# Side-chain replacements in a minibinder against nephronectin

A tryptophan, with its broad aromatic ring, lay among the strands of the target site on the MAM domain of human nephronectin. Aliphatic side chains, arginines and backbone groups available for hydrogen bonding made up much of the surrounding surface.

Target sequence: HSCNFDHGLCGWIREKDNDLHWEPIRDPAGGQYLTVSAAKAPGGKAARLVLPLGRLMHSGDLCLSFRHKVTGLHSGTLQVFVRKHGAHGAALWGRNGGHGWRQTQITLRGADIKSVVFKGEKRRGHTGEIGLDDVSLKKGHCSE

Starting minibinder, 84 residues: LKSFNIFKVIEEQGLELIKHKISGGKIYLKLKFDGSYVEVRDNGDISIEEIEDMIEFAKEGAKKNPHFKKVIKDLKKLLKKKKQ

Here is the predicted structure of the unmutated complex.
């Protein structure tokens, strides 16, 4: 399962009832990626992008791979969560600043994972960007 | 406003650092979680400010886990290279 966001969300779902939203944006280098909308209210606000997993995706370890950028030091964050039956998962990874794109790979323990979540948080007045692109979820450990 | 990075996650969740490799802007971590392992690989450009924040949280982790002393050493080496 992979998504470059050029032609839709590939089963990723923008969670409703969030103050911010993941929105497609054109990459000057070609194609599209997802960005988090600007915050309108004071304090930290969030947008969640969720991939529900089928039982077949839970048969073992999974490799989550994604490209990301977070600009505007200390004013925006990107986190990865898993959700399990009966409980919210803890964050497994996060980033809060920098410049430019990075690629992150996370080996997830596939048993009992209901969904994978990207959470973007921004504060009012923050001019930085949270970007997400080239998301894949494949069976097995991530390659070295 | 506090920084947020993978080392903050490790500290807050009480994850056990088993293995690390940090060189050339690439970060690999193997963490013990709920009797299993989680592996994280980050590649790409990393800012001086991000490295400084990672060192801060790794110092907190070093109070409980001596593996973080080696992590701090590698992060300081990366920081020195970025400042050249």
């Amino acid at each position: 399962h992979s998504c470059n966001f050029d032609h839709g969300l590939c089963g990723w779902i923008r969670e409703k009832d969030n103050d911010l939203h993941w929105e497609p944006i054109r990459d000057p280098a070609g194609g599209q990626y997802l960005t988090v909308s600007a915050a309108k209210a004071p304090g930290g606000k969030a947008a969640r992008l969720v991939l529900p997993l089928g039982r077949l995706m839970h048969s073992g370890d999974l490799c989550l791979s994604f490209r990301h950028k977070v600009t505007g030091l200390h004013s925006g964050t990107l986190q990865v969560f898993v959700r399990k039956h009966g409980a919210h998962g803890a964050a497994l990874w996060g980033r809060n600043g920098g410049h430019g794109w990075r690629q992150t790979q996370i080996t997830l323990r596939g048993a009992d994972i209901k969904s994978v979540v990207f959470k973007g948080e921004k504060r009012r007045g923050h001019t930085g960007e949270i970007g997400l692109d080239d998301v894949s979820l494949k069976k097995g450990h991530c390659s070295e | 406003l506090k920084s947020f990075n993978i080392f903050k996650v490790i500290e807050e969740q009480g994850l056990e650092l088993i293995k690390h490799k940090i060189s050339g802007g690439k970060i690999y971590l193997k963490l013990k979680f709920d009797g299993s392992y989680v592996e994280v690989r980050d590649n790409g450009d990393i800012s001086i400010e991000e490295i400084e924040d990672m060192i801060e949280f790794a110092k907190e982790g070093a109070k409980k886990n001596p593996h973080f002393k080696k992590v701090i050493k590698d992060l300081k080496k990366l920081l020195k290279k970025k400042k050249q």

Every structure and binding outcome described here was computed, and none was measured.

In the starting model, the binder's third strand paired with a target strand, the backbones of binder E39, R41 and N43 bonding to target T107, Q105 and Q103. From the binder's first helix, I6 and V9 rested against the tryptophan, target W93. Binder E50, in the second helix, formed salt bridges with target R95 and R102. Each variant was built from, and compared with, the best design so far, called the working design.

## K to A at position 2

Placing alanine in the binder's N-terminal loop left predicted affinity about the same. Binder K2 had only grazed target H74 and N96, and A2 merely brushed N96, G97 and G98, suggesting that the long side chain contributed little. The starting design stayed in use.

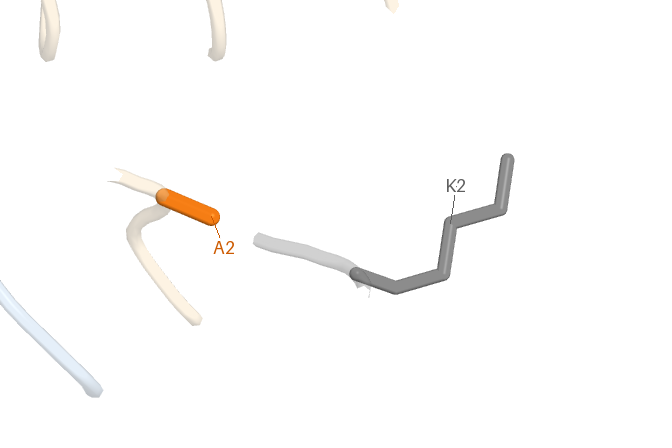
K to A at position 2, with the old binder overlaid on the new pose, the old side chain gray, the new orange, and no target residue (blue elsewhere) near enough to draw. In every panel, a dashed line is a polar contact in that particular model; only those that persist from model to model count as bonds in the text.

## F to T at position 4, V to M at 40, D to Q at 53

This variant was a poorer predicted binder and was discarded. In the binder, loop residue F4 had lain against target Q79 and G94, strand residue V40 against target I106, and helix residue D53 had scarcely reached the target. The variant could not be placed reliably, so the cause remained unclear.

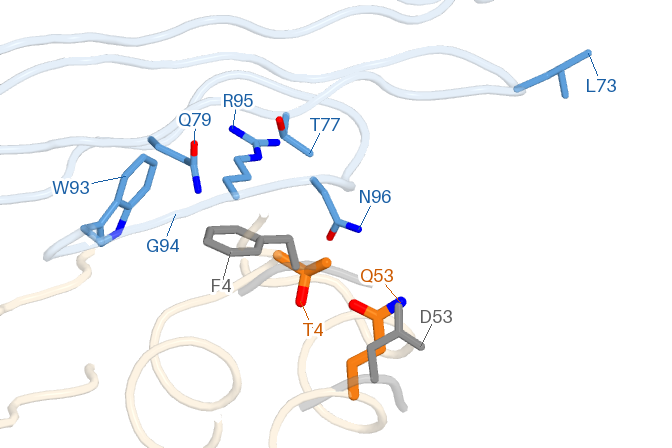
F to T at position 4 and D to Q at 53, with target residues including Q79, G94 and N96.

## I to S at position 6, E to K at 39, V to T at 40

Predicted affinity decreased sharply, and the set was rejected. Binder I6 and V40 had covered target W93 and I106, while binder E39 had hydrogen-bonded to target H141. No dependable complex emerged. Putting hydroxyl groups at nonpolar contacts may have been costly, as may the charge reversal.

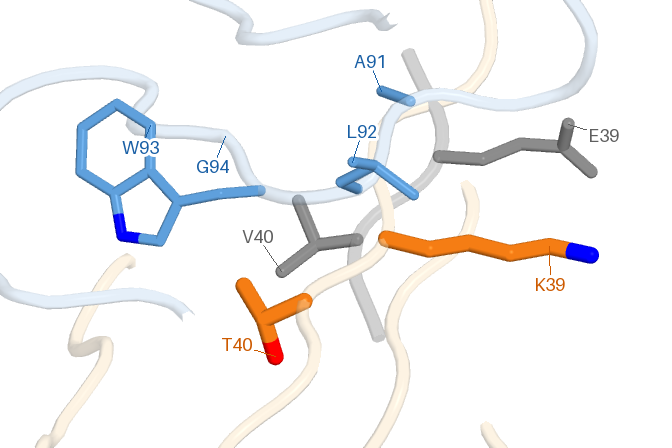
E to K at position 39 and V to T at 40, old binder overlaid on the new pose, with target A91, L92, W93 and G94.

## N to T at position 43

Threonine at the end of the third strand gave a better predicted binder, which became the working design. The backbone bond to target Q103 persisted. The backbones of binder G44 and D45 gained bonds to target R102, which lost its salt bridge to binder E50. Threonine branches at its beta carbon and favors extended strands, so it may have helped position the adjoining loop.

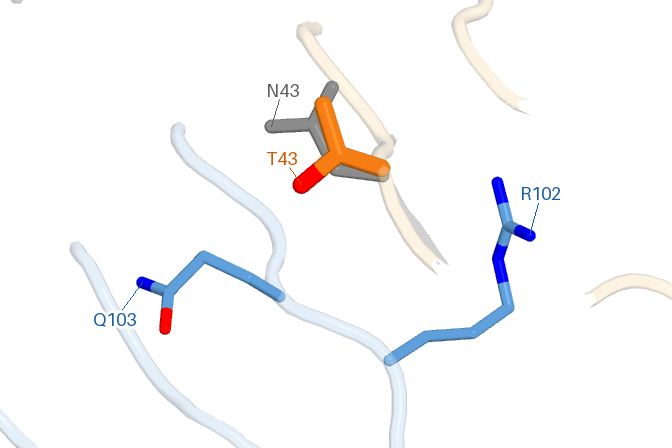
N to T at position 43, with target R102 and Q103.

## Y to N at position 37, D to Y at 45, S to Q at 47

Together, these replacements were predicted to bind far worse and were dropped. Binder Y37, in the third strand, had leaned on target R109. In the following loop, D45 had bonded through its backbone to target R102, and S47 had touched target H99. Without a trustworthy model of the variant, their effects could not be separated.

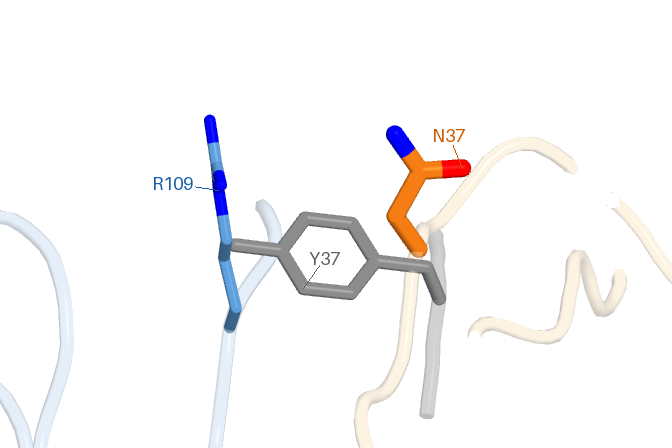
Y to N at position 37, old binder overlaid on the new pose, with target R109.

## V to W at position 40, T to M at 43, I to E at 46

The result was a much poorer predicted binder, and it was set aside. Binder V40 had met target I106, T43 had paired with target Q103, and loop residue I46 had skimmed target R102. The new arrangement was uncertain. Tryptophan may have been too bulky beside the paired strands, although the other replacements could also have been responsible.

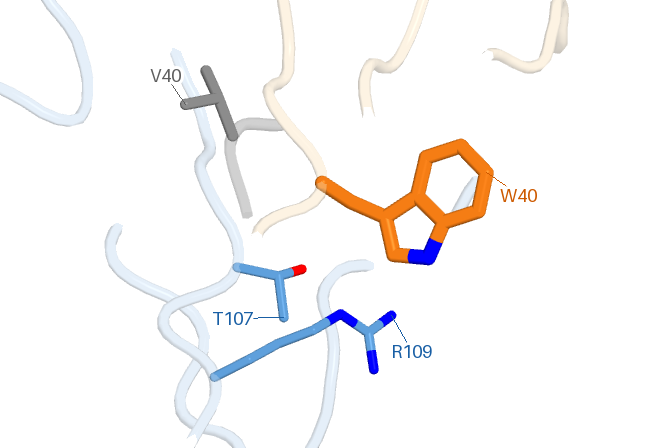
V to W at position 40, old binder overlaid on the new pose, with target T107 and R109.

## S to L at position 36

Leucine early in the third strand made no appreciable difference to predicted affinity, so serine stayed. Binder S36 had touched target R109, whereas L36 reached target K84, G110 and I113. Elsewhere, binder Q13 left target A90, and binder K2 approached the similarly charged target R123. These shifts may have offset the new packing.

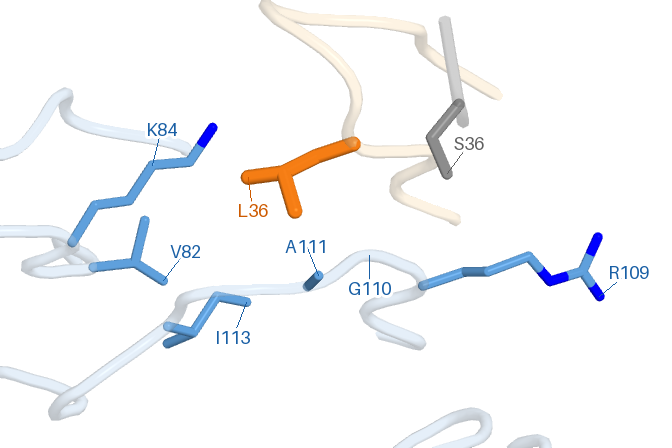
S to L at position 36, with target residues including K84, R109, G110 and I113.

## F to L at position 4

With leucine at this loop position, predicted affinity decreased, and phenylalanine was retained. Binder L4 preserved the contacts with target Q79, G94 and N96 and added T77 and R95. However, binder V9 lost its packing against target L92 and W93. The local gain apparently did not repay that loss of hydrophobic contact.

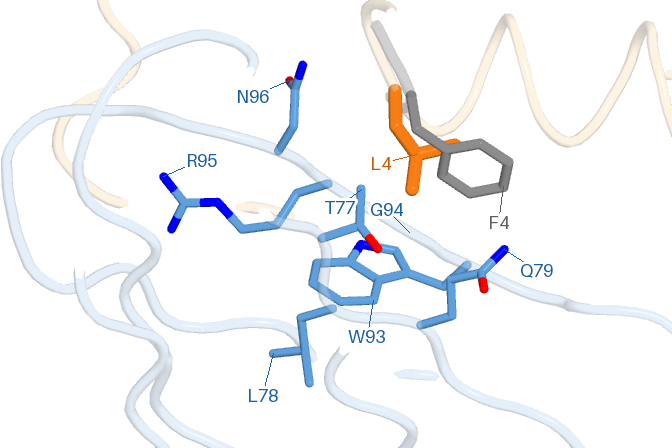
F to L at position 4, with target residues including T77, Q79, W93 and N96.

## Q to N at position 13

Shortening this first-helix amide by a methylene group produced a better predicted binder, and N13 was carried forward. Both residues lay against target A90, while binder L1 lost contact with target G76 and R123. The contacts did not explain the improvement.

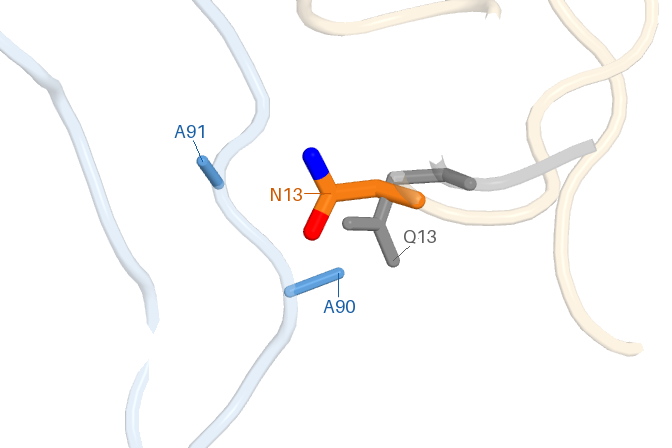
Q to N at position 13, with target A90 and A91.

## K to L at position 30, F to W at 33, V to I at 40

Predicted affinity increased, and all three replacements entered the working design. In the binder's second strand, position 30 made no lasting target contact before or after. F33 had made none either, but W33 spread across target V82, K84, A90 and L92. Binder I40 kept valine's contact with target I106 and also reached target W93.

Binder N13 shifted from target A90 to A91, bonding to its backbone, and binder L15 met target L92. Fuller burial of this largely nonpolar surface was a plausible cause, but no single replacement could be credited.

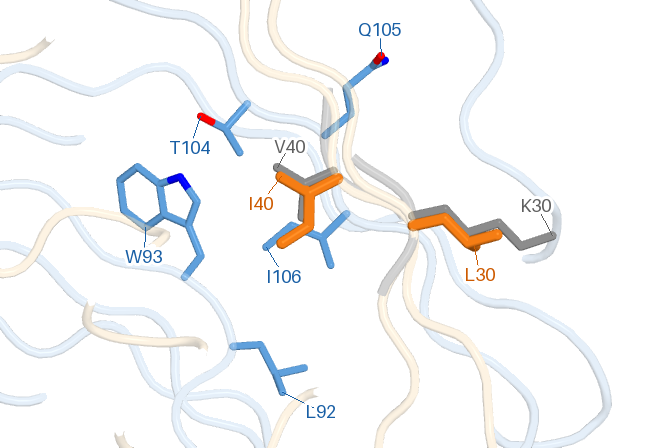
V to I at position 40 and K to L at 30, with target residues including L92, W93 and I106.

## F to L at position 4, in a changed background

This time leucine was predicted to bind slightly better, and it was adopted. Binder F4 had by now been touching target T77 and Q79. L4 kept both and added packing on target G94 and a backbone bond to target N96, without the earlier loss at binder V9. The value of the replacement seemed to depend on the surrounding interface.

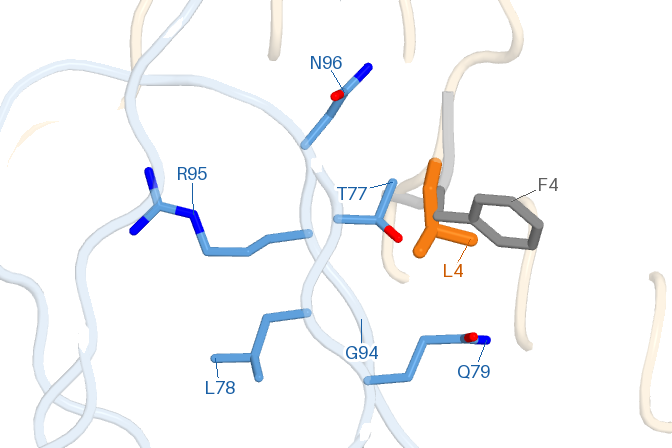
F to L at position 4, with target residues including T77, Q79, G94 and N96.

## L to H at position 4, E to H at 39, I to Q at 40

This combination was a far poorer predicted binder and was not kept. Binder H4 lost leucine's contacts with target G94 and N96. Binder H39 still paired with target T107 but lacked the bond to target H141. Binder Q40 remained against target W93 and I106 and bonded to the backbone of target L92. Burying a polar amide there may have cost more than that bond returned, though its effect was not isolated.

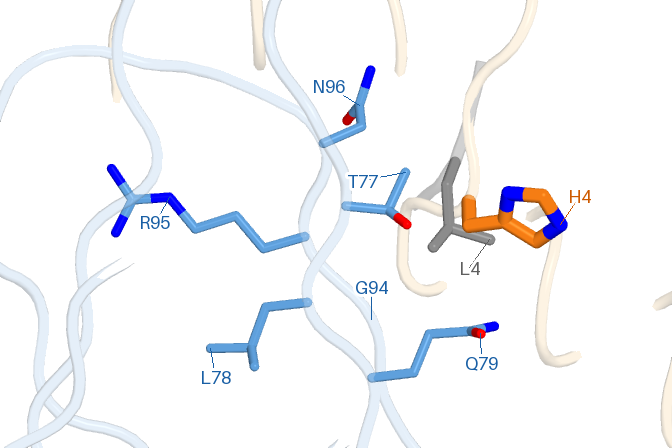
L to H at position 4, with target residues including T77, Q79, G94 and N96.

## I to P at position 6

Proline in the first helix was predicted to bind worse, so isoleucine remained. Binder I6 had pressed on target W93 and made a backbone bond with target G94, whereas P6 hardly reached either. Proline has a compact ring and no backbone amide hydrogen, which could account for both losses.

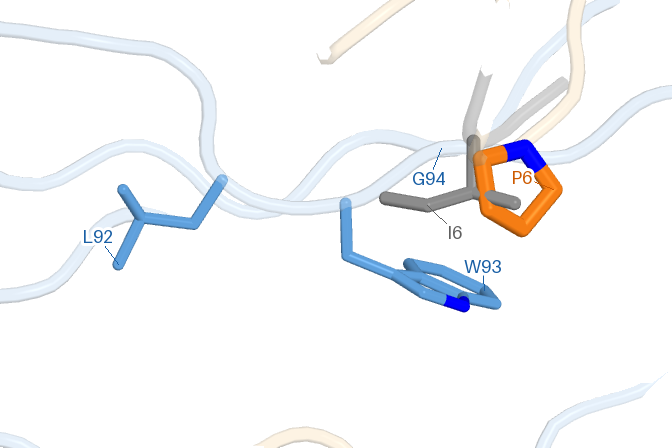
I to P at position 6, with target L92, W93 and G94.

## T to N at position 43

Restoring asparagine left predicted affinity essentially unchanged, and T43 stayed. Backbone pairing with target Q103 survived, although threonine's additional bond to that residue disappeared. New contacts, including binder E39 against target T107 and binder D42 against target T104, may have compensated. Threonine's earlier advantage thus appeared to depend on context.

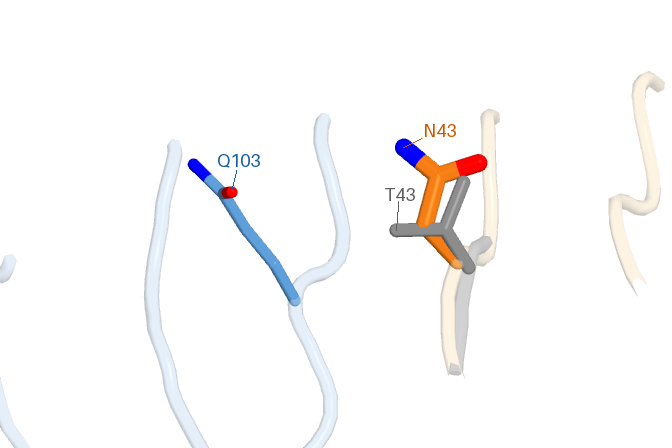
T to N at position 43, with target Q103.

## L to M at position 1, E to W at 39, T to S at 43

Predicted affinity decreased greatly, and the variant was abandoned. The modelled binder moved to a different pose. Its first residue left target H126 for target H1 and M57, its W39 met target C10, G11 and I13, and its S43 had no stable partner. The pairing of these strand positions with target T107 and Q103 was gone, and the new contacts were apparently a poor substitute.

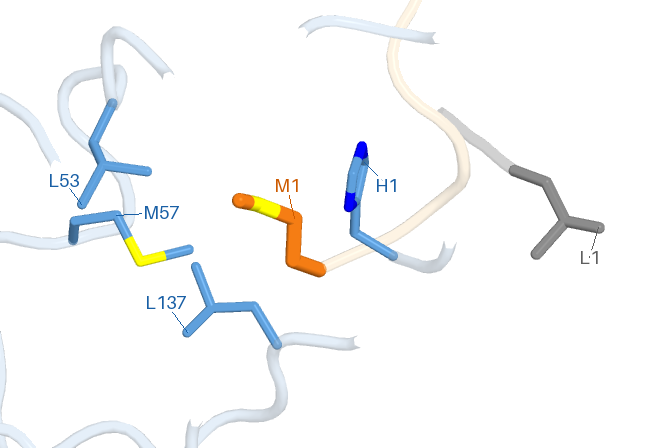
L to M at position 1, old binder overlaid on the new pose, with target H1, L53, M57 and L137.

## N to I at position 13

Isoleucine at this helix position made a much poorer predicted binder, and N13 was retained. The new side chain touched target A90 but lost asparagine's packing on target A91 and the hydrogen bond to its backbone. Binder V9, L15 and W33 also lost contact with target W93, L92 and A90, respectively. The small amide may have helped seat these hydrophobic neighbors through a bond that a hydrocarbon side chain cannot form.

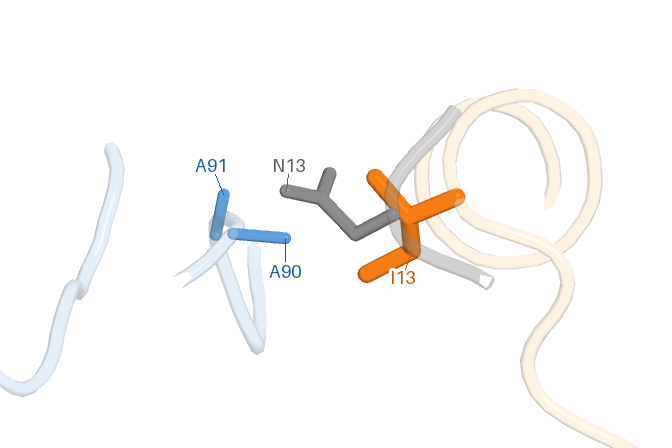
N to I at position 13, with target A90 and A91.

## I to Y at position 40

Tyrosine in the third strand was predicted to bind far worse and was rejected. Binder I40 had fitted against target W93 and I106, but with Y40 no convincing placement was found. As a lone replacement, it gave the clearest indication that this space did not suit a large aromatic side chain with a polar tip.

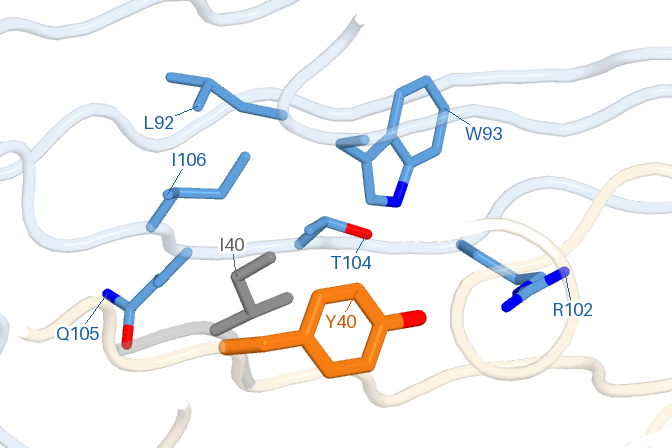
I to Y at position 40, with target residues including L92, W93, T104 and I106.

## N to V at position 5, V to N at 38, E to N at 50

These replacements brought a large decrease in predicted affinity, leaving the working design as it was. Binder loop residue N5 had lightly touched target G94 and R95, strand residue V38 had covered target L92, and E50 had formed salt bridges with target R95 and R102. Losing either nonpolar packing or charge pairing could have mattered, but the variant's position was too uncertain to tell.

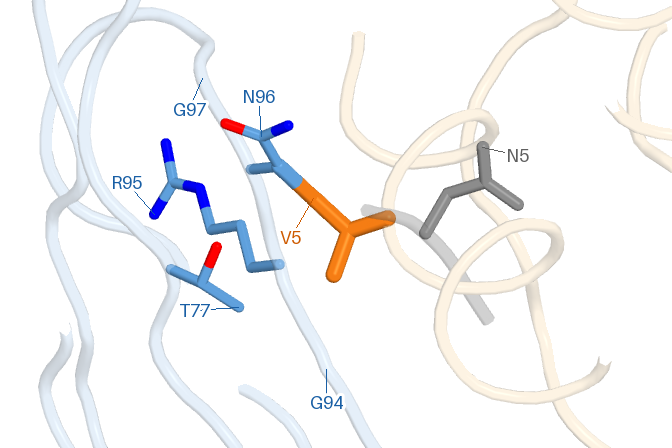
N to V at position 5, with target residues including G94, R95 and N96.

## The final design

The best design overall arose from the second test of F to L at position 4. It also carried Q to N at 13, K to L at 30, F to W at 33, V to I at 40 and N to T at 43. It was predicted to bind far better than the starting design, with moderate confidence in the modelled interface.

Final sequence: LKSLNIFKVIEENGLELIKHKISGGKIYLLLKWDGSYVEIRDTGDISIEEIEDMIEFAKEGAKKNPHFKKVIKDLKKLLKKKKQ

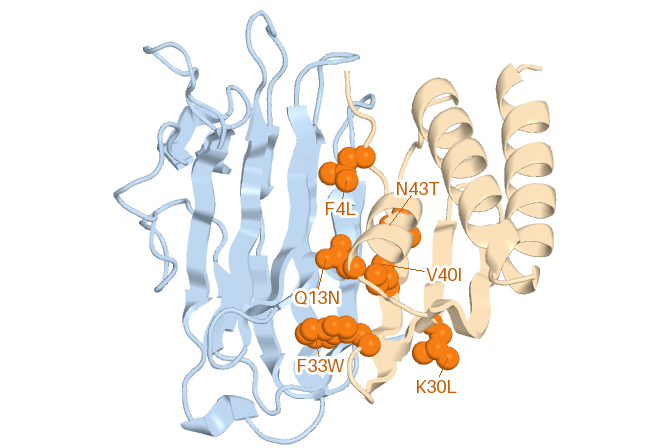
The whole final complex, with the target pale blue, the binder pale orange and side chains that differ from the start as orange spheres.

## What the predictions favored

The predictions favored a binder strand that paired through positions 39, 41 and 43 with target T107, Q105 and Q103, beside a hydrophobic cover for target L92 and W93. Binder I6, V9, L15, W33, V38 and I40 supplied that cover. A large ring was accommodated at binder position 33, whereas position 40 suited valine or isoleucine. Binder position 13 did best with asparagine, a short amide able to bond to the backbone of target A91.

Around this core, the best model placed acidic binder residues opposite basic ones: D34 with target K84, D42 with target R102, and E50 with target R95 and R102. Binder E39 also bonded to target H141, although none of these acids was tested alone. Binder positions 2 and 36 tolerated the replacements tried, while the choice of leucine or phenylalanine at 4, and threonine or asparagine at 43, depended on background.

The predictions disfavored proline at binder position 6, isoleucine at 13 and tyrosine at 40, along with combinations that made the hydrophobic cover polar or disrupted the strand pairing.